# Nanobody variants against a bacterial peptidase A2 domain-containing protein

The surface covered by this nanobody, on a bacterial peptidase A2 domain-containing protein, consisted mainly of a polar loop with two acidic side chains and neighboring strands bearing aromatic, aliphatic and basic residues. All structures were computer models, and every effect on binding was predicted from them rather than measured.

Target sequence: MSSFKVAVICINPLDKNKTTPALEALVDTGSELTWMPSELLAAAEITPVKKALFVTATGEKVQREIGYAIIRAEGFETNDEVVFAKQGDAVLLGVRTLEGFSVTVDNIAHRLIARASLAASFRRI

Starting nanobody: QLQLVETGGGLVKPGGSLRLSCVVSGFAIGDQSMAWVRQAPGKELEWVSSIRKGGSGTYYEDSVKGRFTISTDNAKNTLYLQMSSLKPEDTAVYYCARASISRRYIAIEHWGQGTQVTVSS

Predicted complex (target, then binder):
């Protein structure tokens, strides 16, 4: 499957002037959650509120912290949970965030497509 | 508000059976993927089993396959773990948890107080 990256910004929901720099994240519908480097989230004063246990297909178990952020990419924005990724973790834009954007993923054109825009295109055809 | 309450643990001999129950409040169990995890004394938390929301899939750690069965009763908002052919190695506190199941991982975010299962002669 062809995959692509998009620039992602996380915004502190309690202080919208506090944001991460834009960071490329892999658009990955195989991940429920969005994963962003913990150092960047902490610098934006986005704080963890809970922990989760992640169990991979190979049985590896890791604990990571989770917080809330306003997540922005390609002009779309939603409030969602973000995993505080450690060094070595993938940086991912996950399916729950994509659903909050109300987009579909175009793996051929490497774009996020608004659902309303897609519906309007089909009506014209 | 959100609560997960595990019951059904106890002392059982090897080869025995137990059914664990988890009564959920604060959300409808059919709308969420759910999991059982366990922690033996001095050990790390271990994933045991998961069930996908809507009942469309069940998953088991290799050491419990064929012995444990996860299920839900949406009308009672209750998650179950039927355990059979129990071994001393199954001795642990068992926790009911809310889960997210995806291709990369199973994420286990929030769990209850636990119920003790002890398997010994």

Numbering is sequential along each chain and follows no antibody scheme. The binder's third complementarity-determining region (CDR3) lay against the target loop from Asp28 to Leu33 and the target strand from Lys50 to Val55. Each variant was compared with the parent sequence, meaning the best design up to that point.

## Methionine in place of Ser102 and leucine in place of Tyr105

Binder Ser102 hydrogen-bonded to the backbone of target Gly30. Binder Tyr105 hydrogen-bonded to target Ser31, Trp35 and the backbone of Glu32 and Leu33, and rested against Phe54. The variant ranked far worse. It had no reliably modelled pose, perhaps because both hydroxyl groups were gone, although the two effects could not be separated.

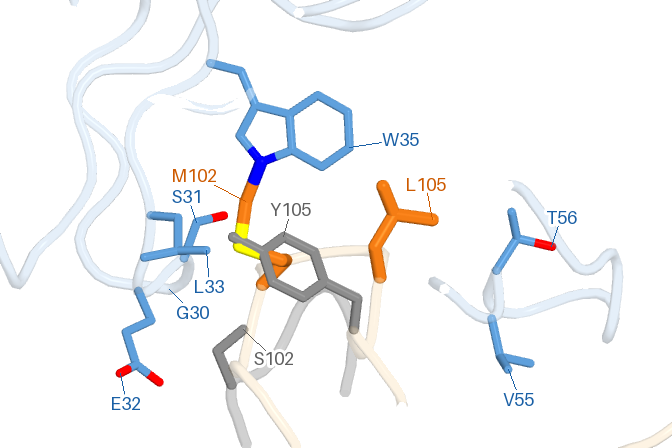
Methionine and leucine in place of binder Ser102 and Tyr105 (old side chains gray, new ones orange), with target Gly30, Ser31 and Trp35 in blue. Only one of the repeated predictions is pictured each time, with dashes for its possible hydrogen bonds; the text goes by what most predictions agree on, which may be fewer bonds.

## Glycine in place of Ala107

Binder Ala107 lay against target Phe54. Glycine here was predicted to weaken binding greatly, and the nanobody's placement became uncertain. Removing the methyl group probably cost a nonpolar contact and loosened the backbone.

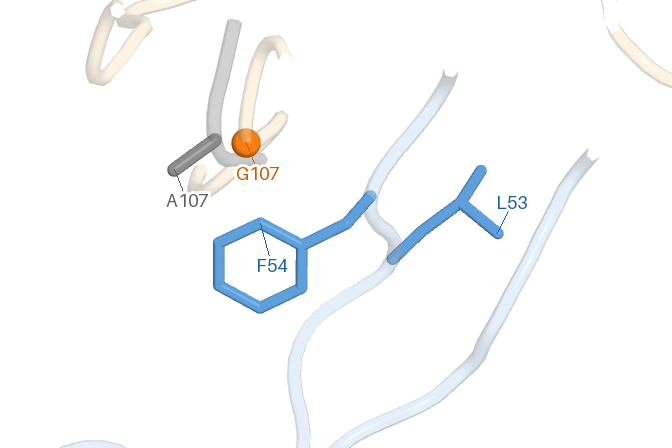
Glycine in place of binder Ala107, with target Leu53 and Phe54.

## Tyrosine in place of Ile106

Binder Ile106 shared a backbone hydrogen bond with target Val55. The calculation strongly disfavored tyrosine, and no dependable pose emerged. Tyrosine can make the same backbone bond, so its bulky, rigid ring may have been the obstacle.

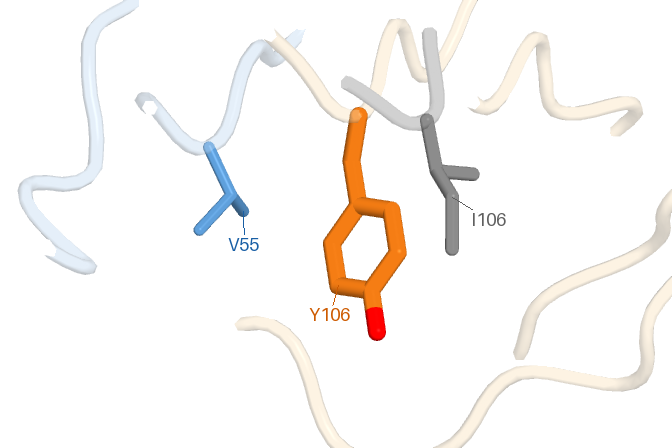
Tyrosine in place of binder Ile106, with target Val55.

## Threonine in place of Ser100 and arginine in place of Ala107

Binder Ser100 touched target Glu32, while binder Ala107 met target Phe54. This variant ranked better and became the parent sequence.

Thr100 kept the Glu32 contact. Arg107 formed a salt bridge with target Glu32 and lay along Leu33, Ala52 and Phe54, though near the like charges of target Lys50 and Arg96. Binder Arg104 and Tyr105 also gained contacts with target Ser31 and Glu32, respectively. Arginine's nonpolar stem and charged tip plausibly suited this mixed surface, but neither mutation was tested alone.

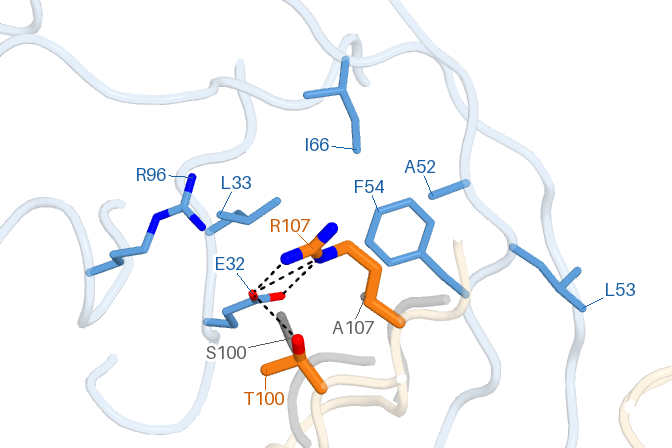
Threonine and arginine in place of binder Ser100 and Ala107, with target Glu32, Ala52, Phe54 and Arg96.

## Lysine in place of Arg104 and valine in place of Ile106

Binder Arg104 made a salt bridge with target Asp28 and a backbone hydrogen bond with Gly30, and touched Ser31 and Leu92. Binder Ile106 paired with the backbone of target Val55. Predicted affinity decreased sharply, leaving no trustworthy pose. Lysine may have been a poor substitute for arginine's broad guanidinium group, or valine may have been too short.

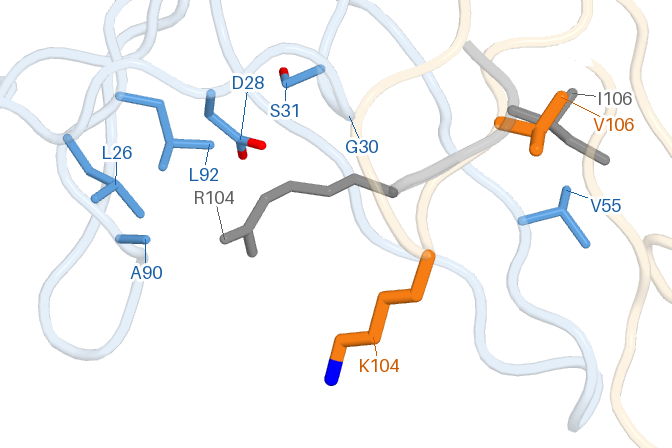
Lysine and valine in place of binder Arg104 and Ile106, with target Asp28, Val55 and Leu92.

## Asparagine in place of Tyr105

Binder Tyr105 linked the target loop to the target's Trp35 and Phe54. Asparagine was inferior by the score. It only grazed target Trp35, Phe54, Val55 and Thr56, which suggested that a short polar side chain could neither fill the space nor reach tyrosine's hydrogen-bond partners.

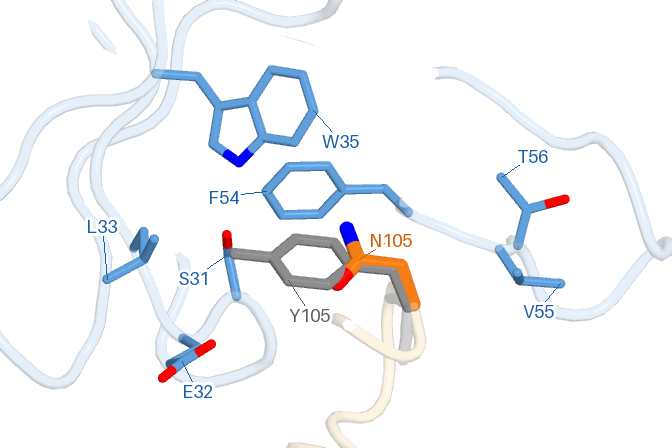
Asparagine in place of binder Tyr105, with target Ser31, Trp35 and Phe54.

## Alanine in place of Ser102

In the parent sequence, binder Ser102 hydrogen-bonded to target Gly30 and touched Glu32. Alanine ranked far worse, and the complex could not be modelled with confidence. Because alanine is serine without the hydroxyl, the lost hydrogen bond was the likely cause.

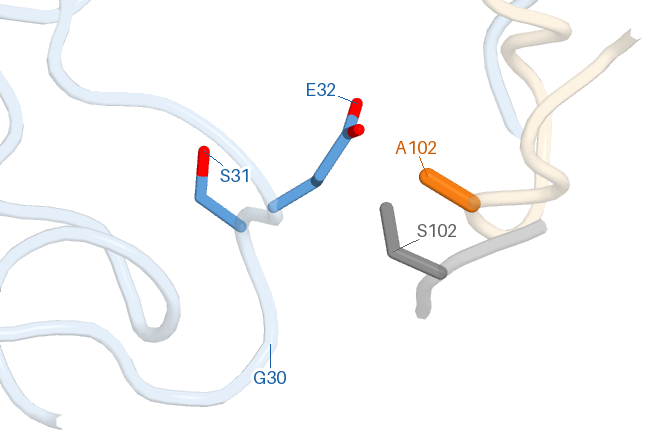
Alanine in place of binder Ser102, laid onto the earlier design's pose, with target Gly30, Ser31 and Glu32.

## Threonine in place of Tyr105

The ring of binder Tyr105 sat among target Ser31, Glu32, Trp35 and Phe54. Threonine was heavily disfavored by the calculation and gave no settled pose. Its hydroxyl lies close to the backbone, so it presumably lacked tyrosine's reach as well as its aromatic surface.

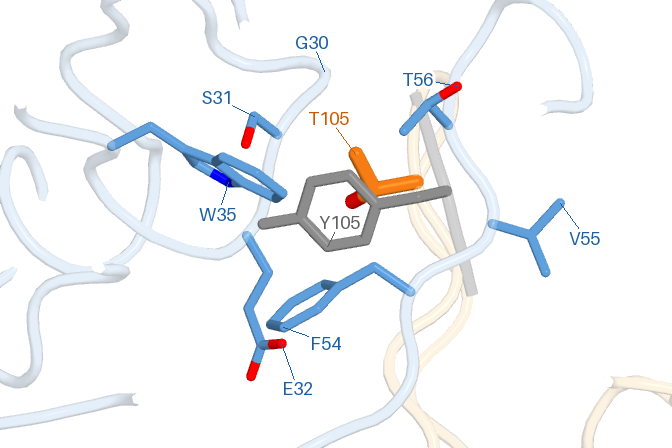
Threonine in place of binder Tyr105, with target Ser31, Trp35 and Phe54.

## Methionine in place of Ile106

The only steady contact of binder Ile106 was its backbone bond to target Val55. With methionine, predicted affinity increased, and the mutation was carried forward. The same bond remained and no new contact appeared, so the contacts did not explain the gain. A flexible, unbranched side chain may simply have fitted more easily.

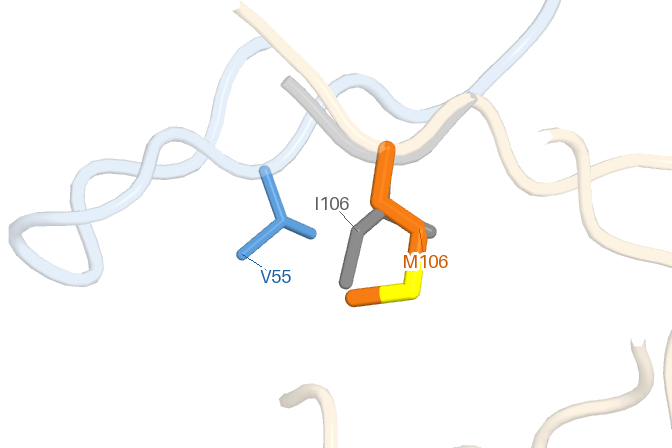
Methionine in place of binder Ile106, with target Val55.

## Valine in place of Ile29

Binder Ile29, in CDR1, had no lasting contact with the target. Valine ranked about the same and was not kept. It made no steady contact either, which probably explained why trimming one carbon mattered so little.

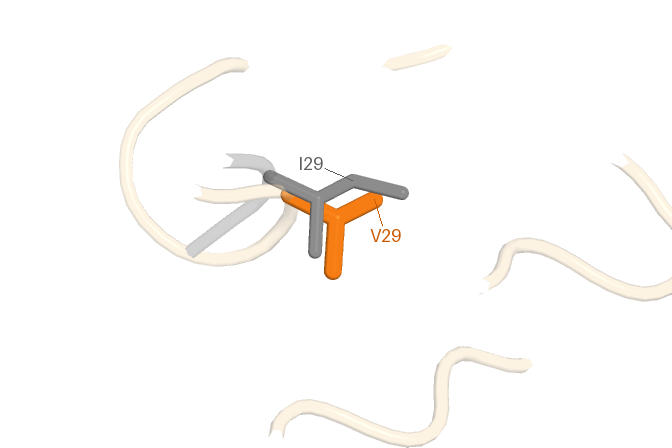
Valine in place of binder Ile29, with no target residue close enough to be drawn.

## Aspartate in place of Ser102

Binder Ser102 bonded to the backbone of target Gly30, beside Glu32. Aspartate was predicted to weaken binding severely, and its pose was unreliable. A carboxylate cannot donate a hydrogen bond as serine does, and it may also have been repelled by the acidic target loop.

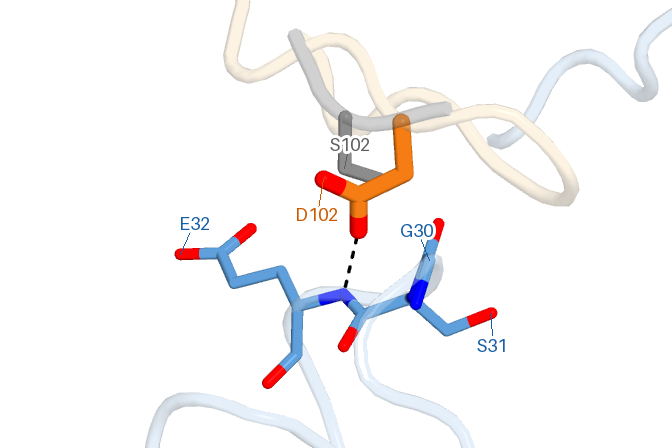
Aspartate in place of binder Ser102, with target Gly30, Ser31 and Glu32.

## Valine in place of Ile29 and isoleucine in place of Met106

Binder Ile29 had no steady target partner, whereas binder Met106 bonded to the backbone of target Val55. The pair ranked worse. Val29 gained no contact, and Ile106 kept the backbone bond. Since valine alone had been neutral, the loss most likely came from giving up methionine.

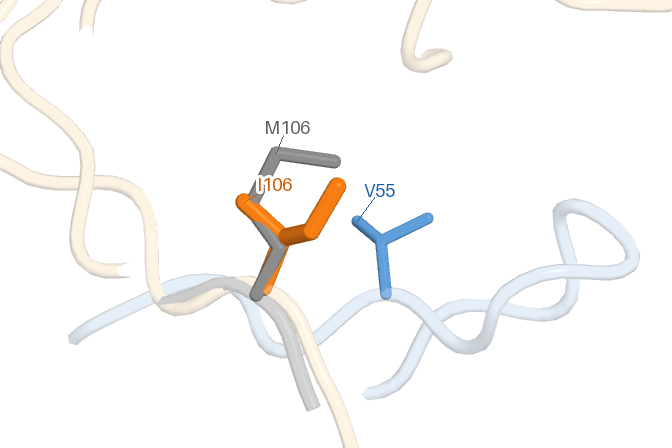
Isoleucine in place of binder Met106, with target Val55.

## Glycine in place of Ser102 and methionine in place of Arg107

Binder Ser102 hydrogen-bonded to target Gly30, and binder Arg107 formed a salt bridge with target Glu32. By the score, this variant was far inferior. Gly102 merely brushed Gly30, while Met107 touched target Glu32, Leu33 and Phe54 without a salt bridge. Binder Arg104 also lost contact with target Ser31. Either missing polar interaction could have contributed.

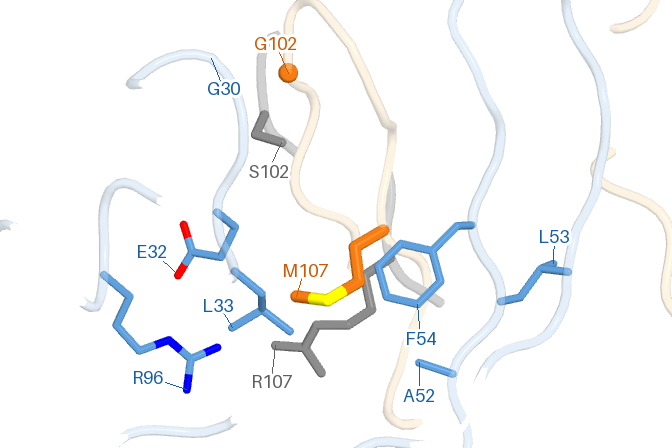
Glycine and methionine in place of binder Ser102 and Arg107, with target Gly30, Glu32, Leu33 and Phe54.

## Valine in place of Ile29 and glycine in place of Ser102

Binder Ile29 lacked a stable target contact, while binder Ser102 engaged target Gly30 and Glu32. Predicted affinity decreased steeply. Val29 again found no partner, and Gly102 scarcely reached Gly30. Given valine's neutrality, losing serine appeared sufficient for a large penalty, even with Arg107 present.

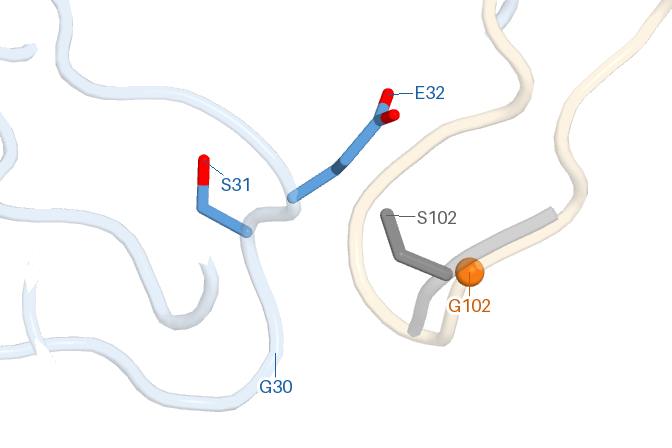
Glycine in place of binder Ser102, with target Gly30, Ser31 and Glu32.

## Phenylalanine in place of Ile101

Binder Ile101 lay in CDR3 but made no persistent target contact. Phenylalanine was favored by the calculation and entered the parent sequence. It had no steady contact either, leaving the gain unexplained, though an effect on the shape of CDR3 was possible.

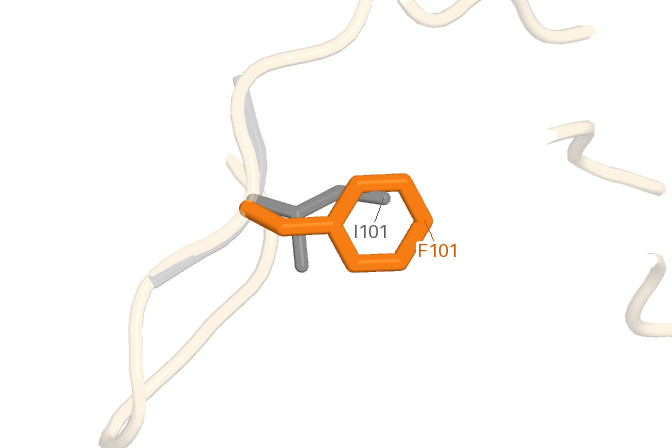
Phenylalanine in place of binder Ile101, with no target residue close enough to be drawn.

## Threonine in place of Ser102 and phenylalanine in place of Tyr105

Binder Ser102 now hydrogen-bonded to the target backbone at both Gly30 and Glu32, and binder Tyr105 retained its bonds to the target loop and Trp35. The variant ranked far worse and could not be placed reliably. Threonine's extra methyl may have crowded the loop, or phenylalanine's lack of a hydroxyl may have broken the hydrogen-bond network.

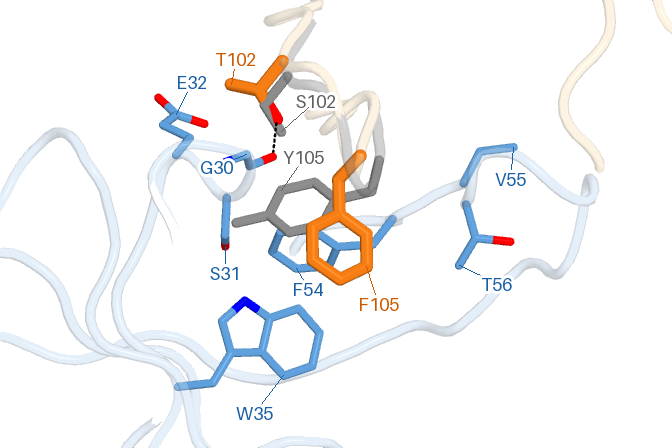
Threonine and phenylalanine in place of binder Ser102 and Tyr105, with target Gly30, Glu32, Trp35 and Phe54.

## The final sequence and the target's preferences

The best design overall carried Thr100, Phe101, Met106 and Arg107. It ranked far better than the start and had a confidently predicted interface.

Final nanobody: QLQLVETGGGLVKPGGSLRLSCVVSGFAIGDQSMAWVRQAPGKELEWVSSIRKGGSGTYYEDSVKGRFTISTDNAKNTLYLQMSSLKPEDTAVYYCARATFSRRYMRIEHWGQGTQVTVSS

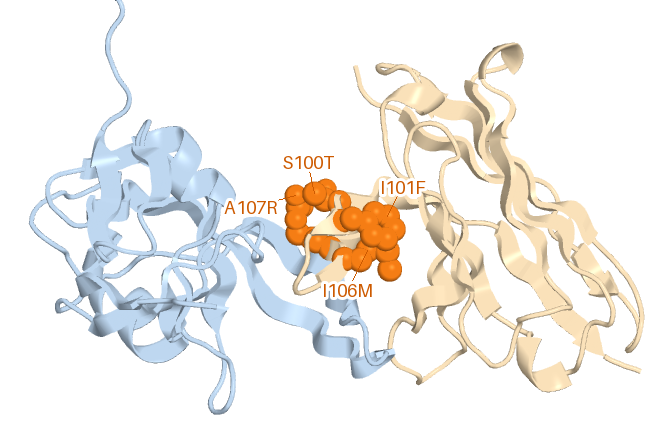
The whole final complex, with the target pale blue, the binder pale orange and side chains that differ from the start as orange spheres.

The predictions favored a CDR3 that engaged the target's loop and strand together. On the loop side, they favored a small hydroxyl side chain at binder position 102 and tyrosine, with its ring and distant hydroxyl, at 105. Binder Arg104 and Arg107 complemented target Asp28 and Glu32, although neither arginine's contribution was isolated.

On the strand side, binder Met106 and Ile108 made backbone bonds and packing contacts with target Val55 and Leu53 in the final model, and binder Glu109 paired with target Lys50. Flexible methionine was preferred at binder position 106, and phenylalanine at 101 despite having no steady contact.

The calculations argued against alanine, glycine or aspartate at binder position 102, short polar residues at 105, tyrosine at 106 and glycine at 107. Even conservative mutations in this segment were strongly disfavored when paired at 104 and 106, or at 102 and 105.